The target was a thioredoxin from Alteribacter, a member of a family of small redox proteins. Its sequence was: MIECSNEENLIKGIEQNKAIVYFYTPMCGTCALANRFLEMTEPLVEENITIYKSNIAFFPTISRAFKVESVPCAVFIEDGKPVEKMYAFQSVTNVYEQIRLFSNRRDTS

The site was a mostly helical surface, with Met40, Pro43, Leu44 and the loop residue Val45 in one stretch and Val92, Thr93, Tyr96, Glu97 and Arg100 in another. The binder was a nanobody, numbered here sequentially along its chain rather than by an antibody scheme, and it started as: QVQLVESGGGLVQAGGSLRLSCAASGFTESIYHIAWYRQAPGKEREWVAAINWRGGKTKYADSVKGRFTISRDNAKNTVYLQMNSLKPEDTAVYYCYVLASPEYWGQGTQVTVSA

Folding the sequences together gives this model.
């Protein structure tokens, strides 16, 4: 996963490919579990998807624009726009299945 | 009941080879991937290689590309990791991992590469 520390770099990163933005806060136990699930899943998904890791405290504008209501949250992004959000990570298998469904999604434009 | 049995670990000199095996049994659900992870003392567990079960597509970590080969024998429900040109930094416990519903870990097999 790519750690992002400012909104400008994140915005540039999500414009080019399918992306996932994982929002977290430090000292969050459910975020630690979500982080582990994403790390285990990342090598098993399609290479055209980039996963960003973002401490939500540094992303007030973009998290508000994406309507992120709590952490942990994975925002699935296509062409710079949020297409889905995941709050309940549950397991490595569930995260894998959600990312696999996202990777197979067709652009209708 | 699901069982994962790893074998083939051991002590080998740098430049040598080992072949790890992971025999998977008791699965009634679809398997998405079988992978190898490794963990050296004092380090985090890291991904090494994976094979997509249905399509047979393989992927490798950059640190092992060209040296390690993952393969499968569907008749034996067994996945292999052929490790060539071994280096001391390959020393770790190697774990078989099955991504299915749910996920499963093997117990691990020790690989030690001496200088």
């Amino acid at each position: 996963m790519i750690e992002c520390s400012n909104e400008e770099n994140l915005i540039k990163g999500i414009e080019q490919n399918k992306a996932i933005v994982y929002f977290y806060t430090p000292m969050c136990g459910t975020c630690a579990l979500a982080n582990r699930f994403l790390e285990m899943t990342e090598p098993l998904v399609e290479e055209n998807i980039t996963i960003y890791k973002s401490n939500i405290a540094f992303f007030p504008t973009i998290s508000r624009a994406f309507k992120v209501e709590s952490v942990p949250c994975a925002v699935f992004i296509e062409d710079g726009k949020p297409v889905e959000k995941m709050y309940a990570f549950q397991s490595v298998t569930n995260v894998y299945e959600q990312i696999r469904l996202f990777s197979n999604r067709r652009d209708t434009s | 009941q699901v069982q994962l049995v790893e074998s083939g670990g051991g002590l080998v000199q740098a430049g040598g080879s080992l072949r790890l095996s992971c025999a998977a049994s008791g699965f009634t659900e679809s398997i998405y991937h079988i992978a190898w992870y490794r963990q050296a003392p004092g380090k985090e567990r890291e991904w090494v290689a994976a094979i997509n079960w249905r399509g047979g597509k393989t992927k490798y970590a950059d640190s092992v590309k060209g040296r390690f080969t993952i393969s499968r024998d569907n008749a034996k429900n067994t996945v292999y990791l052929q490790m060539n040109s071994l280096k001391p930094e390959d020393t770790a416990v190697y774990y078989c991992y099955v991504l299915a519903s749910p996920e499963y870990w093997g117990q691990g097999t020790q690989v030690t590469v001496s200088a």

All structures and binding outcomes here came from computation, not experiment. Each trial made one mutation in the reference, meaning the best design up to that point, and was compared with it.

In the first trial, with Tyr32Trp, the binder ended up with weaker predicted binding. The binder's Tyr32, in CDR1, had packed against the target's Tyr96 and Glu97 and hydrogen-bonded to Glu97. Tryptophan is also aromatic, but it is bulkier and lacks the hydroxyl. The variant could not be placed reliably, so its contacts were unknown.

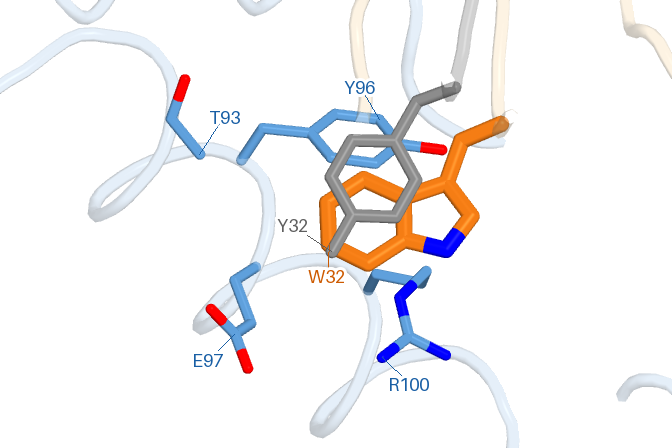
Tyr32Trp near the target's Thr93, Tyr96, Glu97 and Arg100, with the old side chain gray, the new one orange and target residues blue. The close-ups each come from a single predicted structure, whose polar contacts are dashed; the text counts only contacts that most of the models share.

Carrying Leu99Phe, the binder was predicted to bind far worse than the reference. Leu99, in CDR3, had sat against the target's Leu44, Thr93 and Tyr96, bridging both stretches of the site. No dependable arrangement emerged with phenylalanine, whose rigid ring may not have fitted that space.

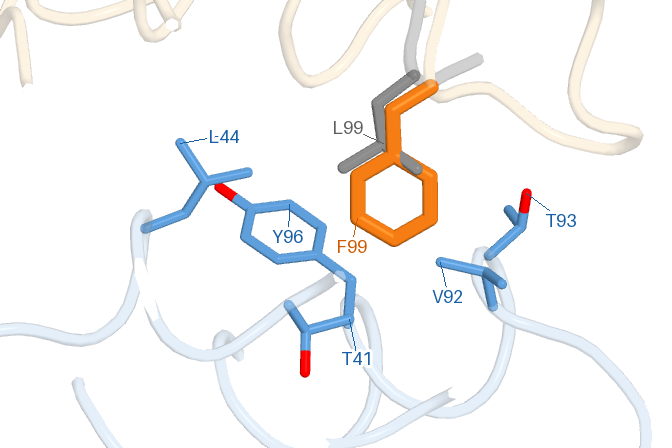
Leu99Phe beside the target's Thr41, Leu44, Val92, Thr93 and Tyr96.

The Tyr32Ile variant was predicted to lose much of its affinity. Isoleucine offered neither a flat ring for the target's Tyr96 nor a hydrogen-bond donor for Glu97. The binding mode became uncertain, suggesting that hydrophobicity alone was not enough here.

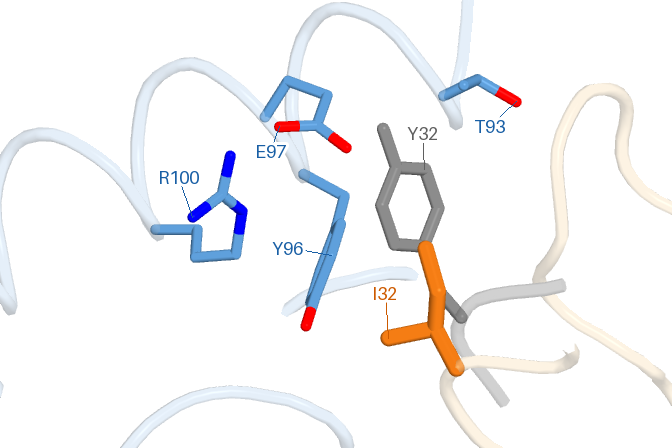
Tyr32Ile near the target's Thr93, Tyr96, Glu97 and Arg100.

When Tyr32Ser was introduced, the modelled complex was much weaker. Serine kept a hydroxyl, but probably on too short a side chain to reach the target's Glu97 or cover Tyr96. The model did not settle on an orientation.

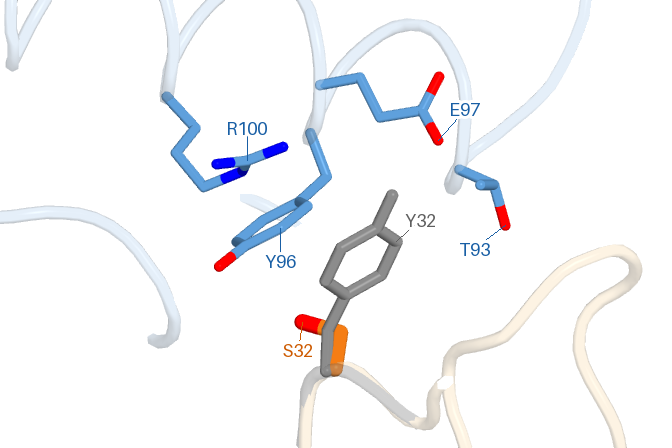
Tyr32Ser laid onto the earlier design's pose, near the target's Thr93, Tyr96, Glu97 and Arg100.

After Ala50Phe, the computed affinity was far lower. Ala50, in CDR2, had only grazed the target's Leu44. A large ring might have filled a gap there, but the variant gave no trustworthy complex, so it may instead have crowded the target or neighboring binder residues.

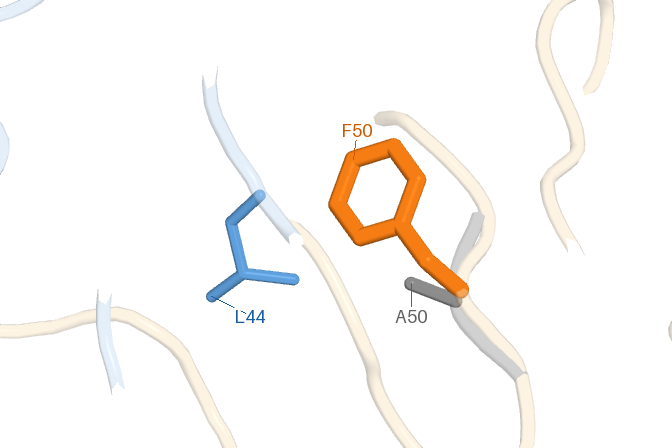
Ala50Phe laid onto the earlier design's pose, beside the target's Leu44.

Set against the reference, the Tyr32Lys variant was predicted to bind far more weakly. Lysine could in principle have paired with the target's Glu97, but Arg100 lay nearby with a like charge, and the ring that packed on Tyr96 was gone. With the placement unresolved, neither explanation could be confirmed.

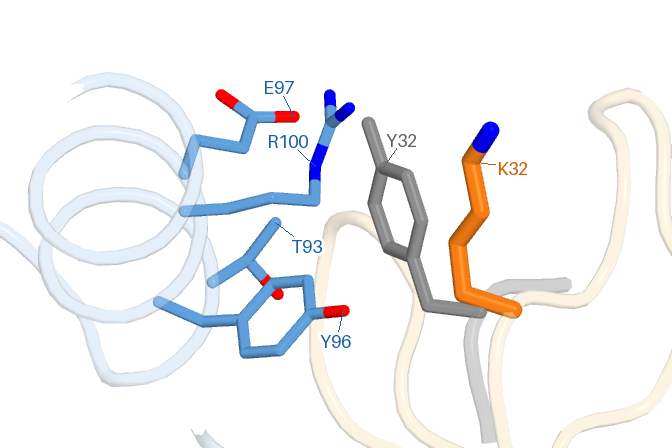
Tyr32Lys laid onto the earlier design's pose, near the target's Thr93, Tyr96, Glu97 and Arg100.

As for Tyr97Trp, the binder ended up binding far better in the prediction. In CDR3, the binder's Tyr97 had packed only on the target's Met40, whereas tryptophan reached Leu44 and Val92 as well. Hydrogen bonds from the binder's His33 and Tyr37 to the backbone of the target's Leu44 and Met40, respectively, were lost. Covering this hydrophobic cluster apparently outweighed them, and the variant became the reference.

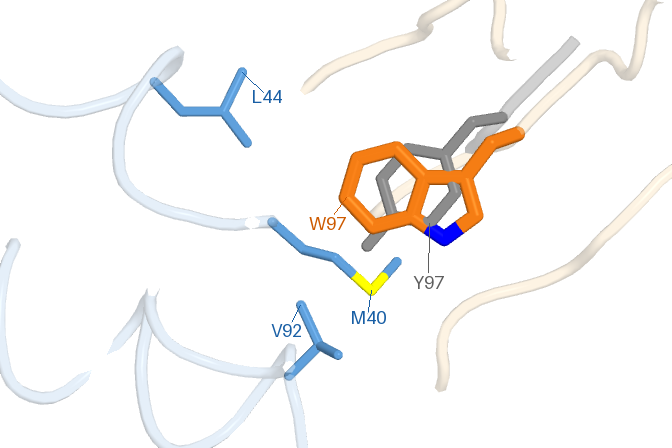
Tyr97Trp among the target's Met40, Leu44 and Val92.

Carrying His33Trp, the binder was expected to bind better, and this mutation was also kept. Like histidine, the new CDR1 tryptophan packed on the target's Leu44 and Tyr96 and hydrogen-bonded to Tyr96. Unchanged partners did not explain the gain, though the larger ring plausibly buried more of the same surface while retaining a ring NH.

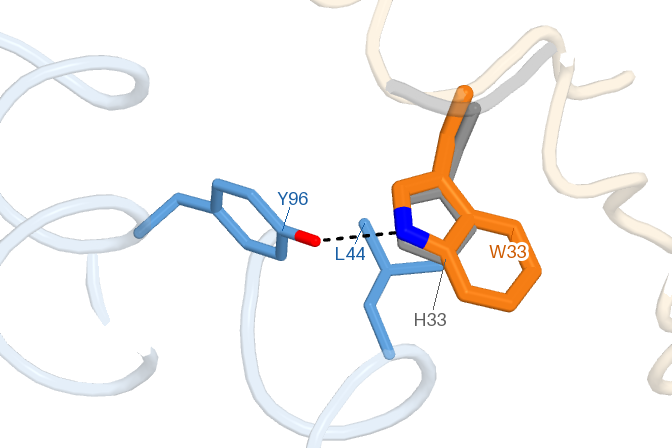
His33Trp beside the target's Leu44 and Tyr96.

The Leu99Ile variant was predicted to lose a great deal of affinity. In the current reference, Leu99 lay against the target's Val92, Thr93 and Tyr96. Isoleucine kept Thr93 and Tyr96 but traded Val92 for Leu44, which the binder's Lys59 now also touched. So modest a shift hardly accounted for the size of the loss. Since phenylalanine had also fared badly, the position seemed to need leucine's particular shape.

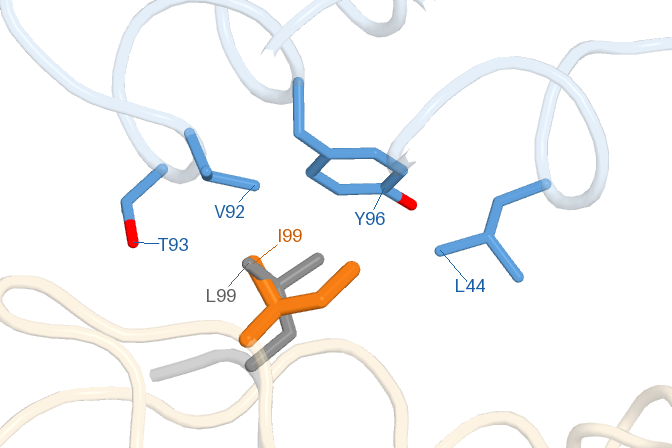
Leu99Ile among the target's Leu44, Val92, Thr93 and Tyr96.

When Thr28Val was introduced, the modelled complex was about as tight as before. Neither residue at this CDR1 position made lasting contact with the target, so exchanging a hydroxyl for a methyl group had little to act on. Threonine stayed.

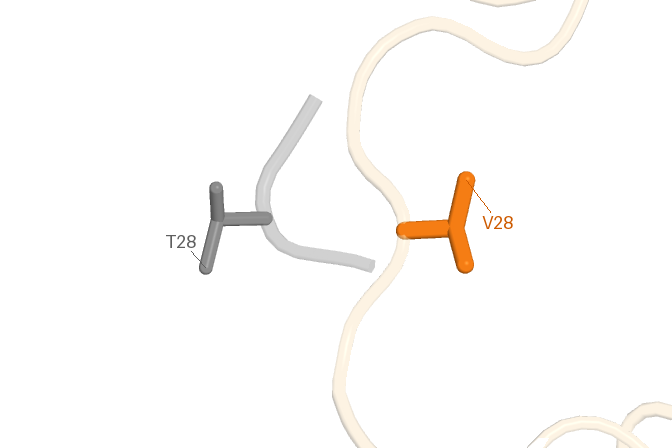
Thr28Val, with the old binder laid onto the new pose and no target residue close enough to draw.

After Tyr32Ser, now made in the reference containing Trp33 and Trp97, the predicted affinity was lower. Serine only brushed the target's Tyr96 and lost both the packing and the hydrogen bond with Glu97. The binder's Lys59 gained contact with Leu44, without making up the difference. The penalty was milder than before, perhaps because the added tryptophans held the binder in place.

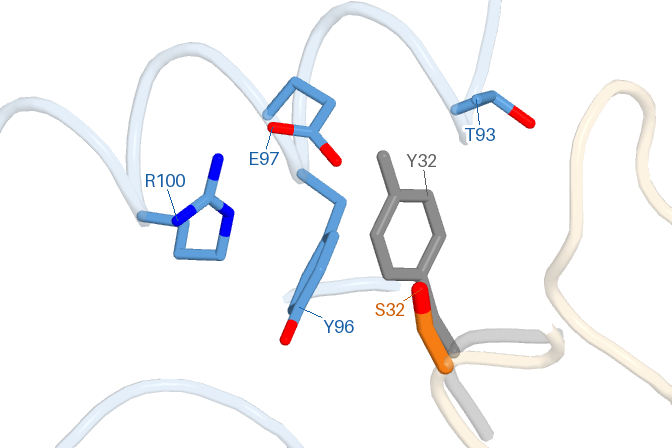
Tyr32Ser near the target's Thr93, Tyr96, Glu97 and Arg100.

Compared with the reference, the Ser101Arg variant bound more tightly in the model. Ser101, in CDR3, had made only glancing contact with the target's Thr93 and Glu97. The long, positively charged arginine formed a salt bridge with Glu97, the likely source of the gain. Unlike lysine at position 32, it supplied charge without removing the tyrosine. This variant became the reference.

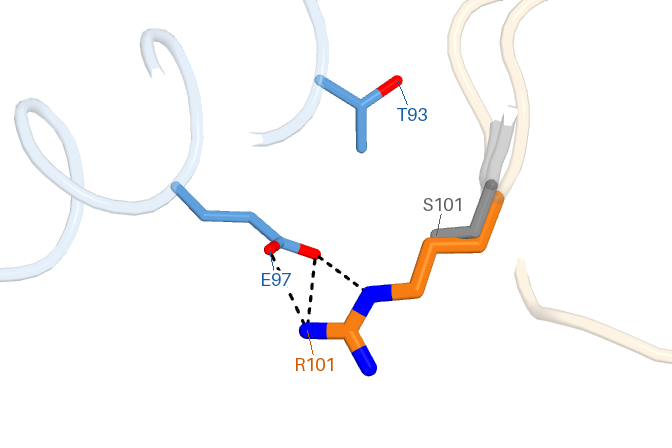
Ser101Arg near the target's Thr93 and Glu97.

With Trp53Tyr, the binder ended up with much the same predicted binding. Neither aromatic side chain at this CDR2 position engaged the target consistently, so ring size apparently mattered little. The mutation was not carried forward.

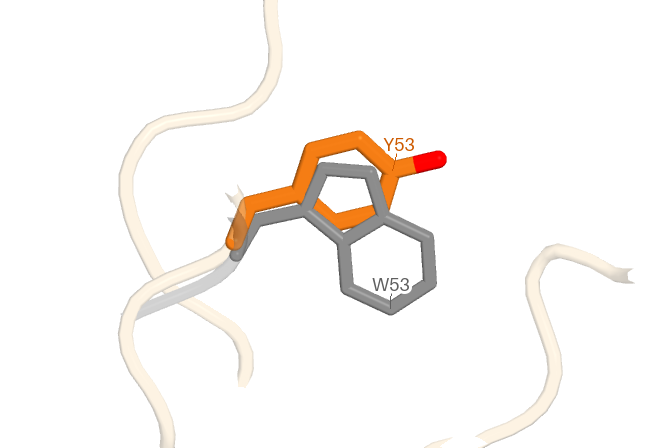
Trp53Tyr, with no target residue close enough to draw.

Carrying Ala100Pro, the binder was predicted to bind far worse. The backbone of Ala100, in CDR3, had hydrogen-bonded to the target's Thr93, which proline scarcely touched. Proline has no backbone NH and restricts loop shape, which may explain why the disruption spread. The binder's Arg101 lost its salt bridge, Trp97 lost Val92, and Lys59 lost its hydrogen bond to the backbone of Pro43. New packing of the binder's Pro102 on Val92 and Lys59 on Leu44 did not compensate.

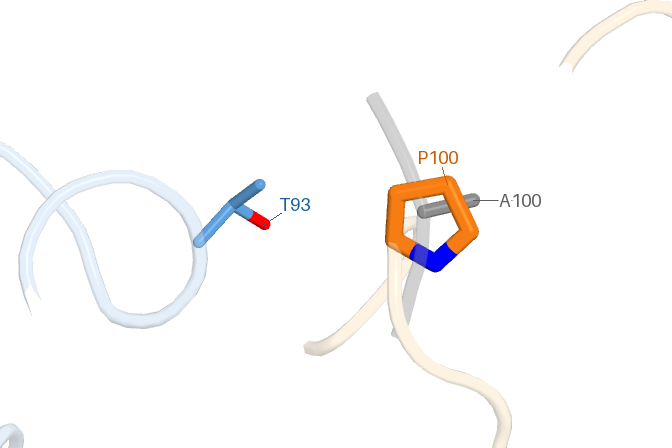
Ala100Pro beside the target's Thr93.

The Asn52Gln variant was expected to keep roughly the affinity of the reference. Asn52, in CDR2, had only skimmed the target's Tyr96, and the longer glutamine found no stable partner. That marginal contact seemed to contribute little, and the reference was unchanged.

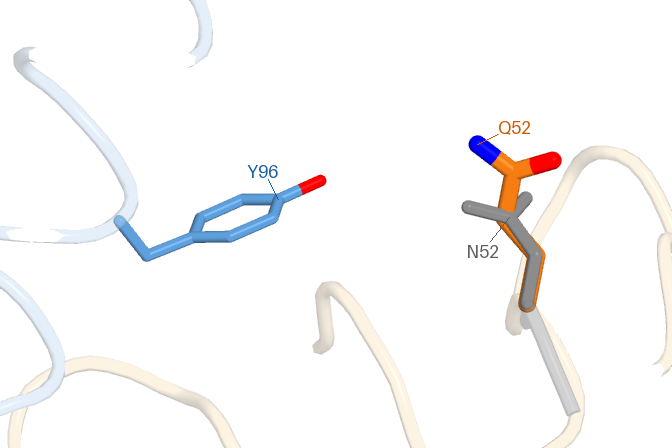
Asn52Gln near the target's Tyr96.

When Trp97Ser was introduced, the computed complex was far weaker. A small polar side chain could not span the target's Met40, Leu44 and Val92 as tryptophan had, and the binder no longer took up a well-defined position. Across serine, tyrosine and tryptophan, the results suggested that broad nonpolar coverage mattered here.

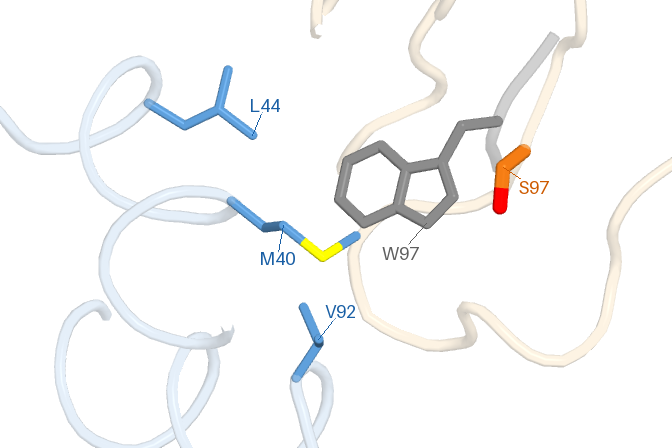
Trp97Ser among the target's Met40, Leu44 and Val92.

After Tyr32Asn, the predicted affinity was lower. In this reference, Tyr32 packed on the target's Arg100 as well as Tyr96 and Glu97, and still hydrogen-bonded to Glu97. Asparagine retained only the packing on Tyr96. Its amide could donate a hydrogen bond but presumably lacked the reach. No replacement tried had matched tyrosine's combination of a ring and a distant hydroxyl.

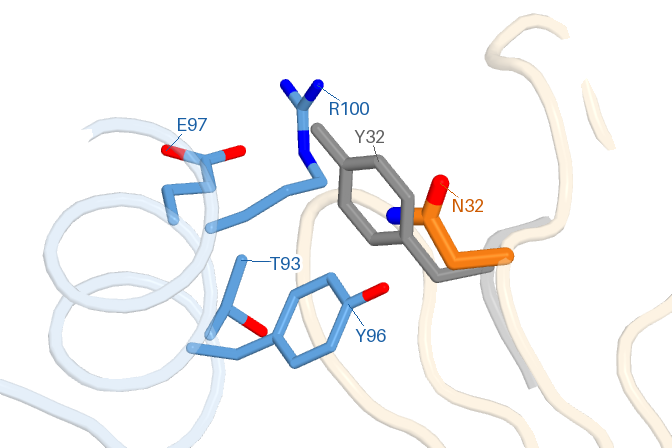
Tyr32Asn near the target's Thr93, Tyr96, Glu97 and Arg100.

Against the reference, the Leu99Arg variant was predicted to bind much more weakly. It put a long, charged side chain where leucine had nestled against the target's Val92, Thr93 and Tyr96, and no credible binding mode resulted. Poor fit was the likely problem, as with the other replacements here, perhaps compounded by burying a charge.

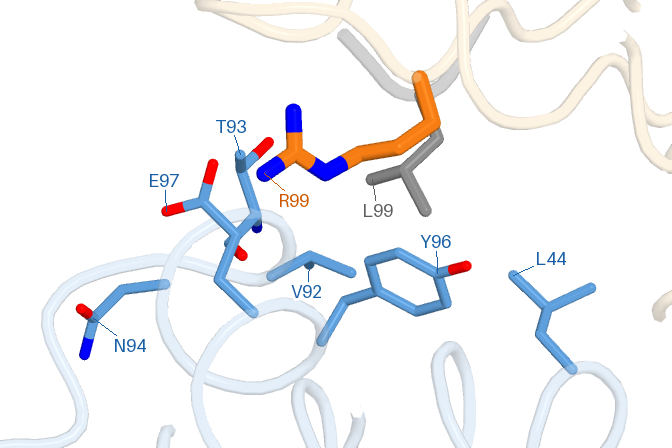
Leu99Arg laid onto the earlier design's pose, near the target's Leu44, Val92, Thr93, Asn94, Tyr96 and Glu97.

The best design overall combined Tyr97Trp, His33Trp and Ser101Arg. It had a confidently modelled interface and was predicted to bind far better than the starting nanobody. Its sequence was: QVQLVESGGGLVQAGGSLRLSCAASGFTESIYWIAWYRQAPGKEREWVAAINWRGGKTKYADSVKGRFTISRDNAKNTVYLQMNSLKPEDTAVYYCWVLARPEYWGQGTQVTVSA

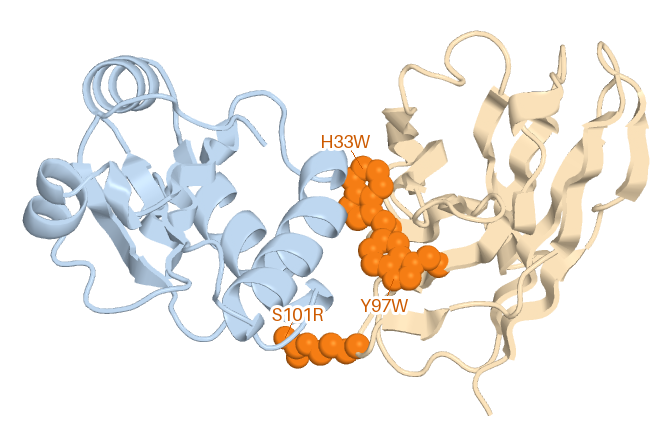
The whole final complex, with the target pale blue, the binder pale orange and the side chains that differ from the start as orange spheres.

For this target, the predictions favored large aromatic side chains on the hydrophobic center of the site: the binder's Trp97 across the target's Met40, Leu44 and Val92, and Trp33 against Leu44 and Tyr96. Position 99 needed leucine's shape against Val92, Thr93 and Tyr96. The target's Glu97 was best served by a hydrogen bond from Tyr32 together with a salt bridge from Arg101, while position 100 needed a backbone able to hydrogen-bond to Thr93.

Around these, the binder's Trp47 packed on the target's Pro43, Trp105 on Met40 and Glu103 on Val92, and Lys59 hydrogen-bonded to the backbone of Pro43 and Val45, though none of these binder residues was varied. The predictions argued against replacing Tyr32 or Leu99, even with similar residues, and against a small polar residue at 97, proline at 100 or a bulky ring at 50. Conservative mutations at 28, 52 and 53, where contact was faint or absent, made little predicted difference.